Scientist: The target is a bacterial transglycosylase SLT domain-containing protein: MPGSQFKDNGGSVKGHTYTNIYDRYFQVSALEFFYEILPWQWFKAQGIAESSLNPEAVSPVGAFGIMQLMPGTEMDMAKKLGTVPSPLPHTNIRFGIAYDRQCWNIWKKESGIERIRFMLGSYNAGPGHIIEAQKIAALANLPTDKWQSITMALPEVTGRHSKETIDYVARIERLYEQLTTREKTA

The starting design is a 65-residue minibinder: MDASDDFWDELIEFLRRLRADADDEARATELVSDFWDELYRMLDNGDDDDDIRRAWRRWRRRFRR

Co-folded model of the target and the binder:
């Protein structure tokens, strides 16, 4: 997206296109919580995977908005940021990225793409479940700083929900590549 | 060039430079926290990019020392 115009022309580019009308919110909140650590397109890819960038999305279990925040997480982020919950798209994006930063801060020994995967898995499954999977991986003598080890252990922690988490992380990586590769061909 | 795109690029570049001068992440956040509060307030009110641009220009003058 930096190569896309921020004024939301409503048009699509060739191939897979996603609206750019929320891009400034992703950019600002990525800068607020991640500075230059992660490109903002990671968080847009996440919003696409969570809701197809639908600000009114509601899951069967009550996750809301572009970033699919559970009410408890929304309240936690509001408290940490000294503000109140809001259904507005910019607030939903801000709180989602703040929660990503909280997840990111857990994984101090993981680096590069692995740390991103641990962060995203923690967002989707809850960090406690990823921590449990890491302990199981350690007991099985698997490398504990590799997401692949977590994918092998996670079914023992979350059962059938493990597939959702594994697919979620993989899909966001593909979306990120898609969003950033198009900018390079311009 | 689209003026809206230029504004967001300018804002991001300025905040990057301000952060680079800070000793750590918490200090960088503190330096820009008043602007984040004003920005999010303006977004809540539905203010347009021109209003936000004017507010940012006023805010950044604080760092000319």
């Amino acid at each position: 997206m930096p190569g896309s115009q921020f004024k939301d022309n409503g048009g699509s580019v060739k191939g897979h296109t996603y609206t750019n009308i929320y891009d400034r919110y992703f950019q600002v909140s990525a800068l607020e919580f991640f500075y230059e650590i992660l490109p903002w397109q990671w968080f847009k890819a996440q919003g696409i995977a969570e809701s197809s960038l639908n600000p009114e999305a509601v899951s069967p279990v009550g996750a809301f908005g572009i970033m699919q925040l559970m009410p408890g997480t929304e309240m936690d982020m509001a408290k940490k940021l000294g503000t109140v919950p809001s259904p507005l798209p910019h607030t939903n994006i801000r709180f989602g990225i703040a929660y990503d930063r909280q997840c990111w801060n857990i994984w101090k020994k993981e680096s590069g793409i692995e740390r991103i995967r641990f962060m995203l898995g923690s967002y989707n499954a809850g960090p406690g479940h990823i921590i449990e999977a890491q302990k199981i991986a350690a007991l099985a003598n698997l490398p504990t700083d590799k997401w692949q080890s977590i994918t092998m252990a996670l079914p023992e922690v979350t059962g059938r929900h493990s597939k959702e988490t594994i697919d979620y992380v993989a899909r966001i990586e593909r979306l990120y590549e898609q969003l950033t590769t198009r900018e390079k061909t311009a | 060039m689209d003026a809206s795109d230029d504004f967001w690029d300018e804002l991001i570049e300025f905040l990057r430079r301000l952060r680079a001068d800070a000793d750590d992440e918490a200090r960088a956040t503190e330096l820009v926290s008043d602007f984040w509060d004003e920005l999010y307030r303006m977004l809540d009110n539905g203010d347009d990019d021109d209003d936000i641009r004017r507010a940012w220009r006023r805010w950044r003058r604080r760092f000319r020392r």

Where do they meet?

Colleague: Mainly along the target's helical stretch from Arg24 to Glu32, the loop residues Tyr35 and Glu36, and a patch around His90 and Arg94. All structures and binding changes here are computed, not measured.

Scientist: The binder's Asp44, in helix 2, hydrogen-bonds to target His90. What does Asp44→Ser do?

Colleague: Computed binding goes down. No reliable pose emerges; perhaps the shorter, uncharged serine holds the histidine less well in this design.

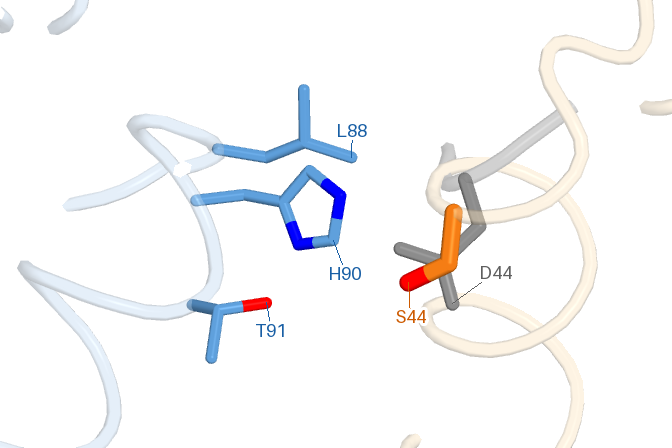
Asp44→Ser near target Leu88, His90 and Thr91, with the old side chain gray, the new one orange and target residues blue. Throughout, dashed lines are the polar contacts of just the one model drawn; a bond that most other predictions lack is treated as absent in the text.

Scientist: And Ala3→Val with Asp49→Ser? The binder's loop residue Ala3 has no steady contact, while Asp49, in helix 3, forms a salt bridge with target Arg24.

Colleague: The variant underperforms in silico, and its placement is uncertain. Losing the charge pair may contribute.

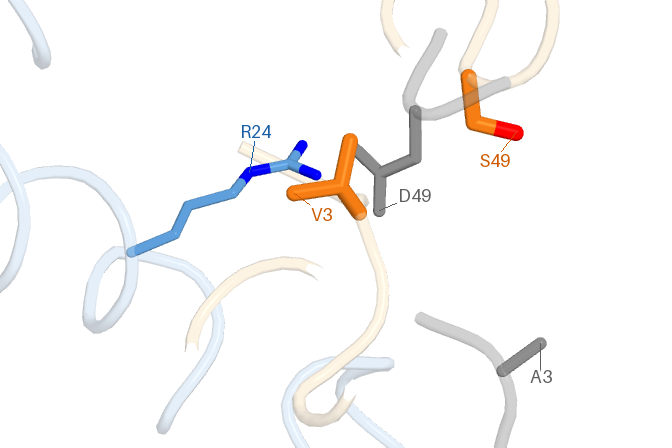
Asp49→Ser and Ala3→Val, overlaid on the earlier pose, with target Arg24.

Scientist: What about Thr29→Trp with Tyr40→Leu? Binder Thr29 grazes target Tyr35; binder Tyr40 hydrogen-bonds to target Ser29 and Glu32 and rests against Arg94.

Colleague: The predicted effect is strongly negative, with no dependable pose. Leucine may miss the ring's broad contact, or tryptophan may crowd its neighbours.

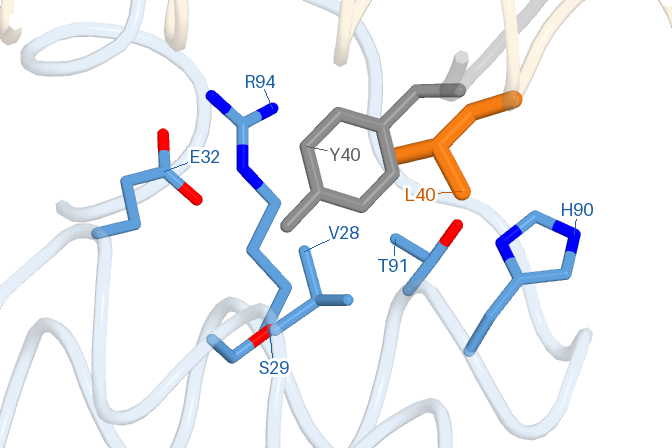
Tyr40→Leu near target Ser29, Glu32 and Arg94.

Scientist: Suppose Thr29→Val comes with Ile12→Tyr. The binder's Ile12, in helix 1, lies against target Gln27.

Colleague: Computed binding falls sharply. The model cannot place this variant confidently, though tyrosine could be too bulky there.

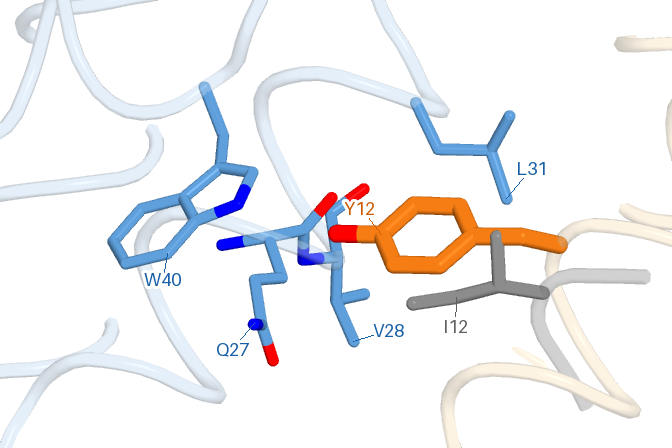
Ile12→Tyr, overlaid on the earlier pose, near target Gln27, Val28 and Leu31.

Scientist: How about Ile12→Asn at that same spot, plus Asp5→Phe, where the binder has no steady contact?

Colleague: It underperforms in silico, again without a settled pose. Asparagine gives up nonpolar surface, but either substitution could be responsible.

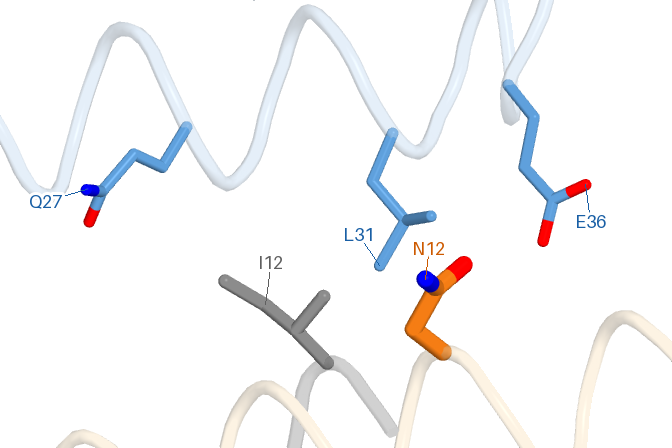
Ile12→Asn near target Gln27, Leu31 and Glu36.

Scientist: Binder Leu15 touches target Leu31, and binder Glu25 packs against and hydrogen-bonds to target Tyr35. What happens with Leu15→Ile and Glu25→Leu?

Colleague: The predicted effect is large and negative, leaving the pose unresolved. Leucine cannot make that hydrogen bond, and isoleucine's branching may suit the helix less well.

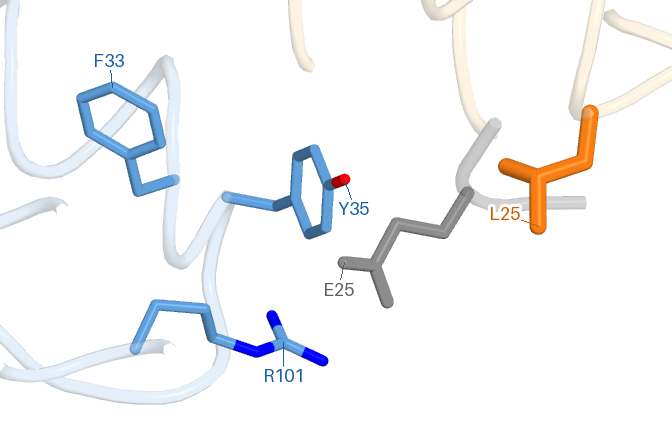
Glu25→Leu, overlaid on the earlier pose, near target Phe33, Tyr35 and Arg101.

Scientist: And Arg19→Leu with Asp37→Asn? Binder Arg19 leans on target Tyr35, while Asp37 has no steady partner.

Colleague: Computed binding goes up, making this the best design so far. Leu19 touches both target Leu31 and Tyr35, although binder Leu39 loses target Val28. Leucine plausibly suits that nonpolar patch. Asn37 has no steady contact, but it removes a charge, so the credit can't be divided.

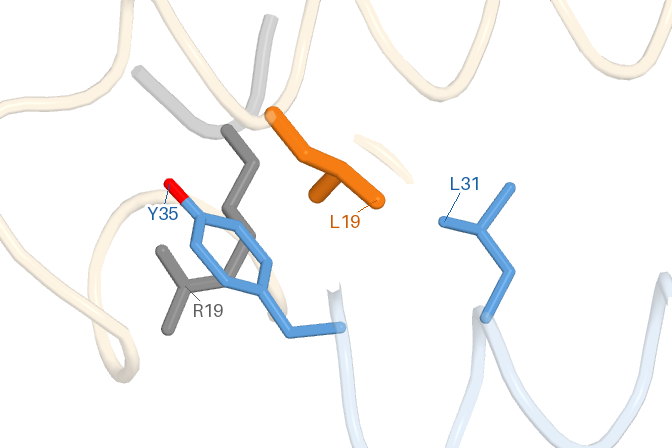
Arg19→Leu beside target Leu31 and Tyr35.

Scientist: From there, what do Trp36→Lys and Leu43→Gln do? Binder Trp36 covers target Val28, Leu31 and Glu32; Leu43 meets target Tyr25 and His90.

Colleague: The variant underperforms badly in silico and has no trustworthy pose. Both substitutions put polar groups where hydrophobic packing probably matters.

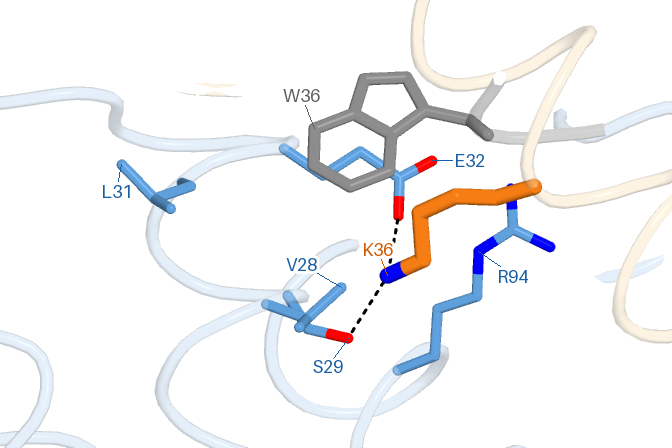
Trp36→Lys near target Val28, Leu31 and Glu32.

Scientist: What if Trp36→Lys is paired with Leu43→Asn at those same contacts?

Colleague: Computed binding again drops steeply, with no clear pose. Lysine is common to both variants, but so is losing Leu43.

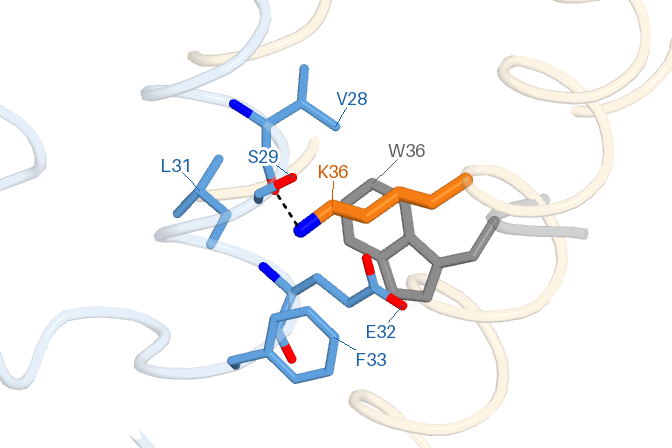
Trp36→Lys with target Val28, Ser29, Leu31, Glu32 and Phe33.

Scientist: Consider Tyr40→Phe alone. The binder's tyrosine hydrogen-bonds to target Ser29 and Glu32 and packs against Glu32 and Arg94.

Colleague: The predicted effect is positive, and this becomes the best design so far. Phe40 nestles against target Val28, His90 and Arg94. Binder Trp36 and Asn37 gain hydrogen bonds to the backbone of target Val28 and Leu81, respectively, and target Tyr25 trades binder Leu43 for Trp8. Dropping the hydroxyl apparently lets the ring settle better.

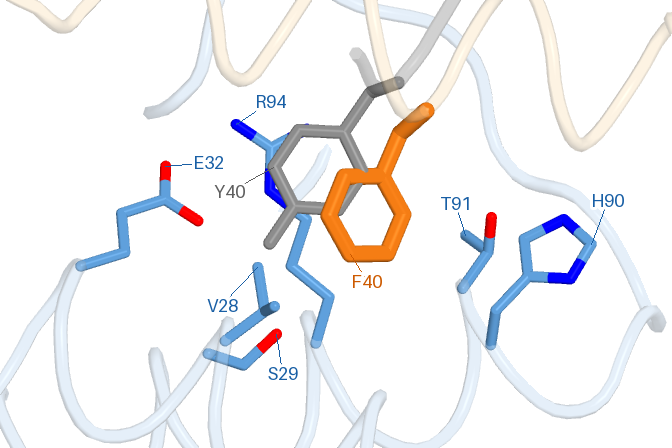
Tyr40→Phe among target Val28, Ser29, Glu32, His90 and Arg94.

Scientist: Binder Ile12 now touches target Gln27 and Val28. How does Ile12→Leu fare?

Colleague: It underperforms in silico. Leucine keeps both partners, but hydrogen bonds disappear between binder Trp36 and target Val28, and between binder Asp44 and target Ser86. The altered shape may shift the binder subtly.

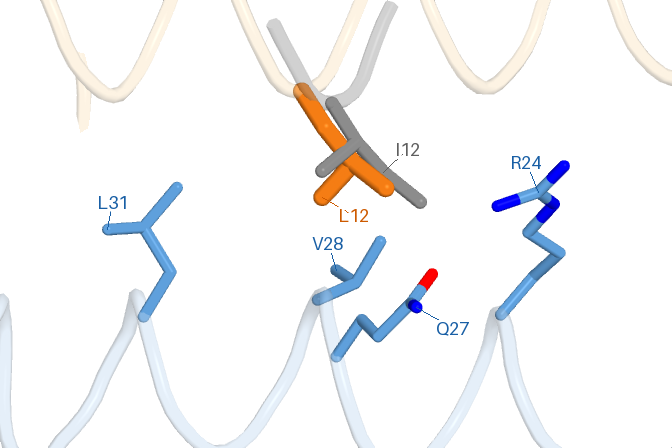
Ile12→Leu near target Gln27, Val28 and Leu31.

Scientist: And Glu25→Phe with Phe40→Asn? Binder Glu25 now lacks a steady contact, while Phe40 sits against target Val28, His90 and Arg94.

Colleague: Computed binding goes down a long way. Phe25 reaches target Tyr35 and Asn40 hydrogen-bonds to His90, but position 40 loses Val28 and Arg94. Binder Trp36 also shifts from target Leu31 toward Arg94. The missing ring at 40 is a likely cause, though it isn't isolated.

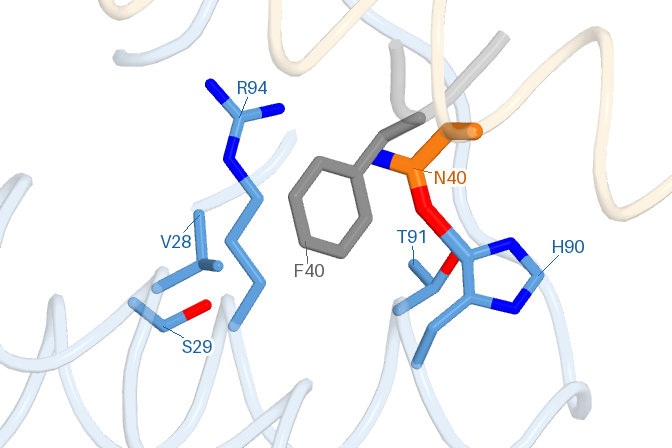
Phe40→Asn near target Val28, His90 and Arg94.

Scientist: What about Trp36→Leu with Asp44→Thr? Binder Trp36 contacts target Val28, Leu31 and Glu32. Asp44 now hydrogen-bonds to target Ser86, His90 and Thr91 and touches Leu88.

Colleague: This variant strongly outperforms the best design so far in silico and replaces it. Leu36 keeps target Val28 and Glu32; Thr44 keeps Leu88 and the His90 hydrogen bond. Binder Glu25 and Thr29 engage target Tyr35, and binder Ser33 hydrogen-bonds to target Glu32. A smaller hydrophobic residue at 36 may let helix 2 seat better, but the substitutions' effects can't be separated.

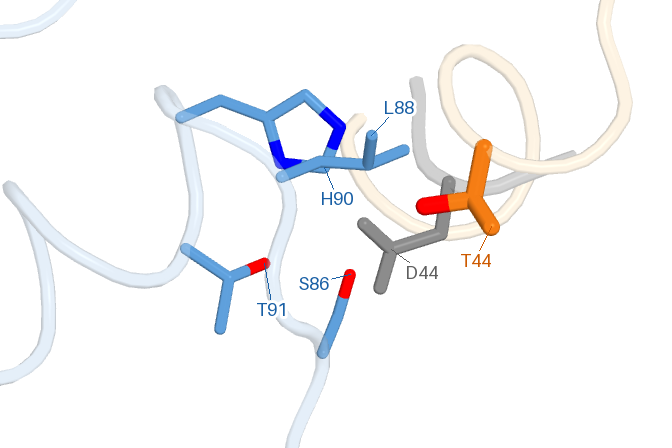
Asp44→Thr near target Ser86, Leu88, His90 and Thr91.

Scientist: Binder Asp5 now forms a salt bridge with target Arg24. Asn37 hydrogen-bonds to target Arg94 and the Leu81 backbone and touches Thr83. What do Asp5→Pro and Asn37→Gln do?

Colleague: The predicted effect is negative. Gln37 keeps those hydrogen bonds, but Pro5 has no steady contact. Binder Asp9 also loses target Arg24, and Thr44 its bond to His90. Proline may disturb the start of helix 1, though glutamine could share the blame.

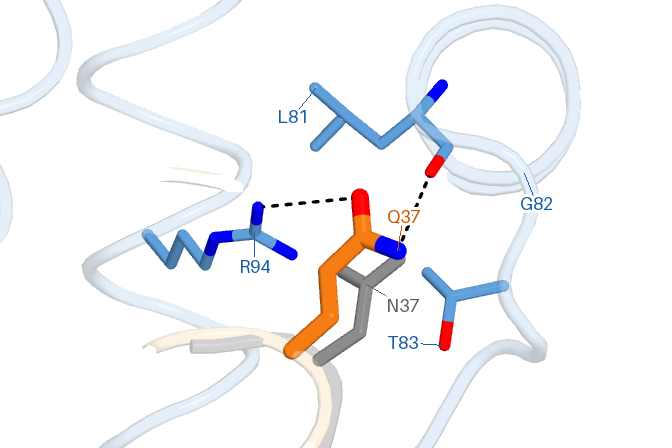
Asn37→Gln near target Leu81, Thr83 and Arg94.

Scientist: And Thr44→Ser, where the binder's threonine touches target Leu88 and hydrogen-bonds to His90?

Colleague: Computed binding is essentially unchanged, so threonine stays. Serine keeps the hydrogen bond and loses Leu88, suggesting the methyl group adds little. Serine's poorer showing in the starting design suggests that context matters.

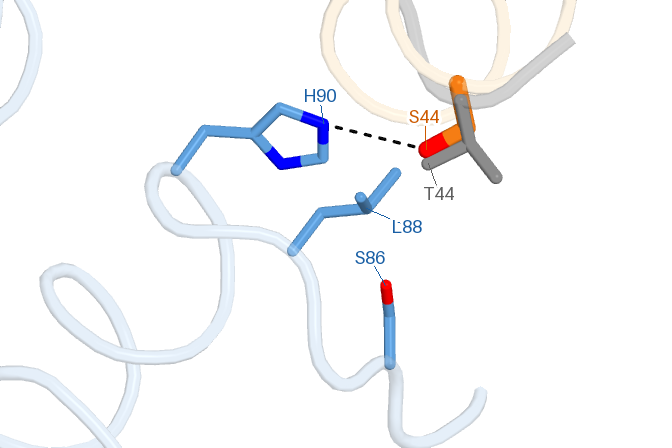
Thr44→Ser near target Ser86, Leu88 and His90.

Scientist: What of Ile12→Leu with Thr29→His? Binder Ile12 now meets target Gln27 and Leu31, and Thr29 hydrogen-bonds to target Tyr35.

Colleague: The predicted effect is about neutral, and neither is kept. Leu12 trades target Leu31 for Val28, and His29 leaves Tyr35 for the backbone of target Glu32. These exchanges may balance out.

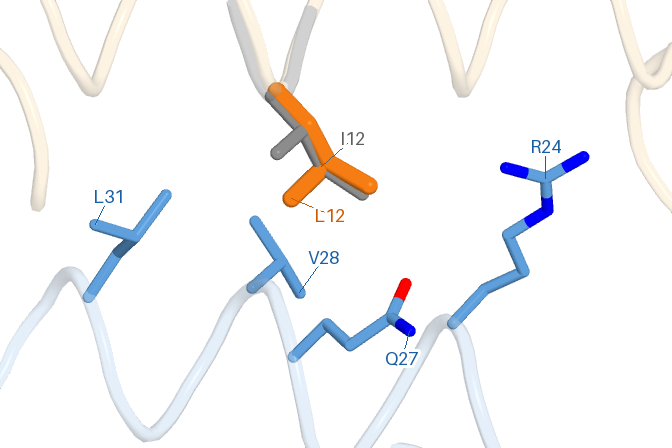
Ile12→Leu with target Arg24, Gln27, Val28 and Leu31.

Scientist: Which design is best overall?

Colleague: The one carrying Arg19→Leu, Trp36→Leu, Asp37→Asn, Tyr40→Phe and Asp44→Thr. It far outperforms the start in silico, with a confidently predicted interface: MDASDDFWDELIEFLRRLLADADDEARATELVSDFLNELFRMLTNGDDDDDIRRAWRRWRRRFRR

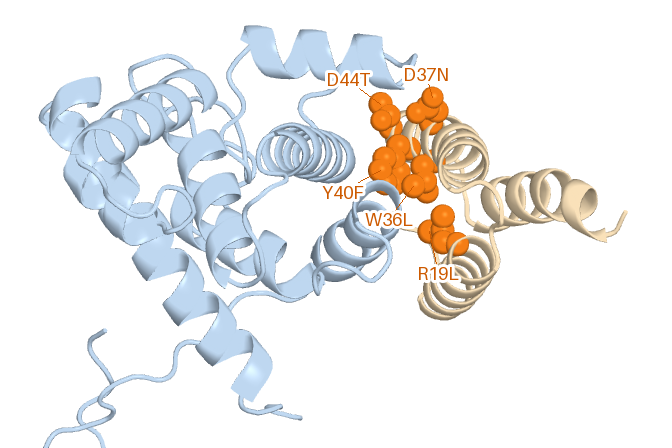
The final complex, with the target pale blue, the binder pale orange and side chains that differ from the start as orange spheres.

Scientist: So what does this target want from a binder?

Colleague: The predictions favor hydrophobic binder residues along the target's Val28, Leu31 and Tyr35: Trp8, Ile12, Leu19 and Leu36. They also favor Phe40 against target His90 and Arg94, with Leu43 alongside. Phenylalanine's advantage over tyrosine is the only gain traced to a single substitution.

Around that core, the favored design offers binder Asp5 and Asp9 to target Arg24, binder Arg16 to target Glu36, Asn37 to the target's Leu81 backbone and Arg94, and a small hydroxyl side chain at 44 to target His90.

The predictions discourage lysine at binder position 36 combined with a polar 43. More tentatively, since these changes came paired with others, they argue against losing the ring at 40, tyrosine or asparagine at 12, and proline at 5.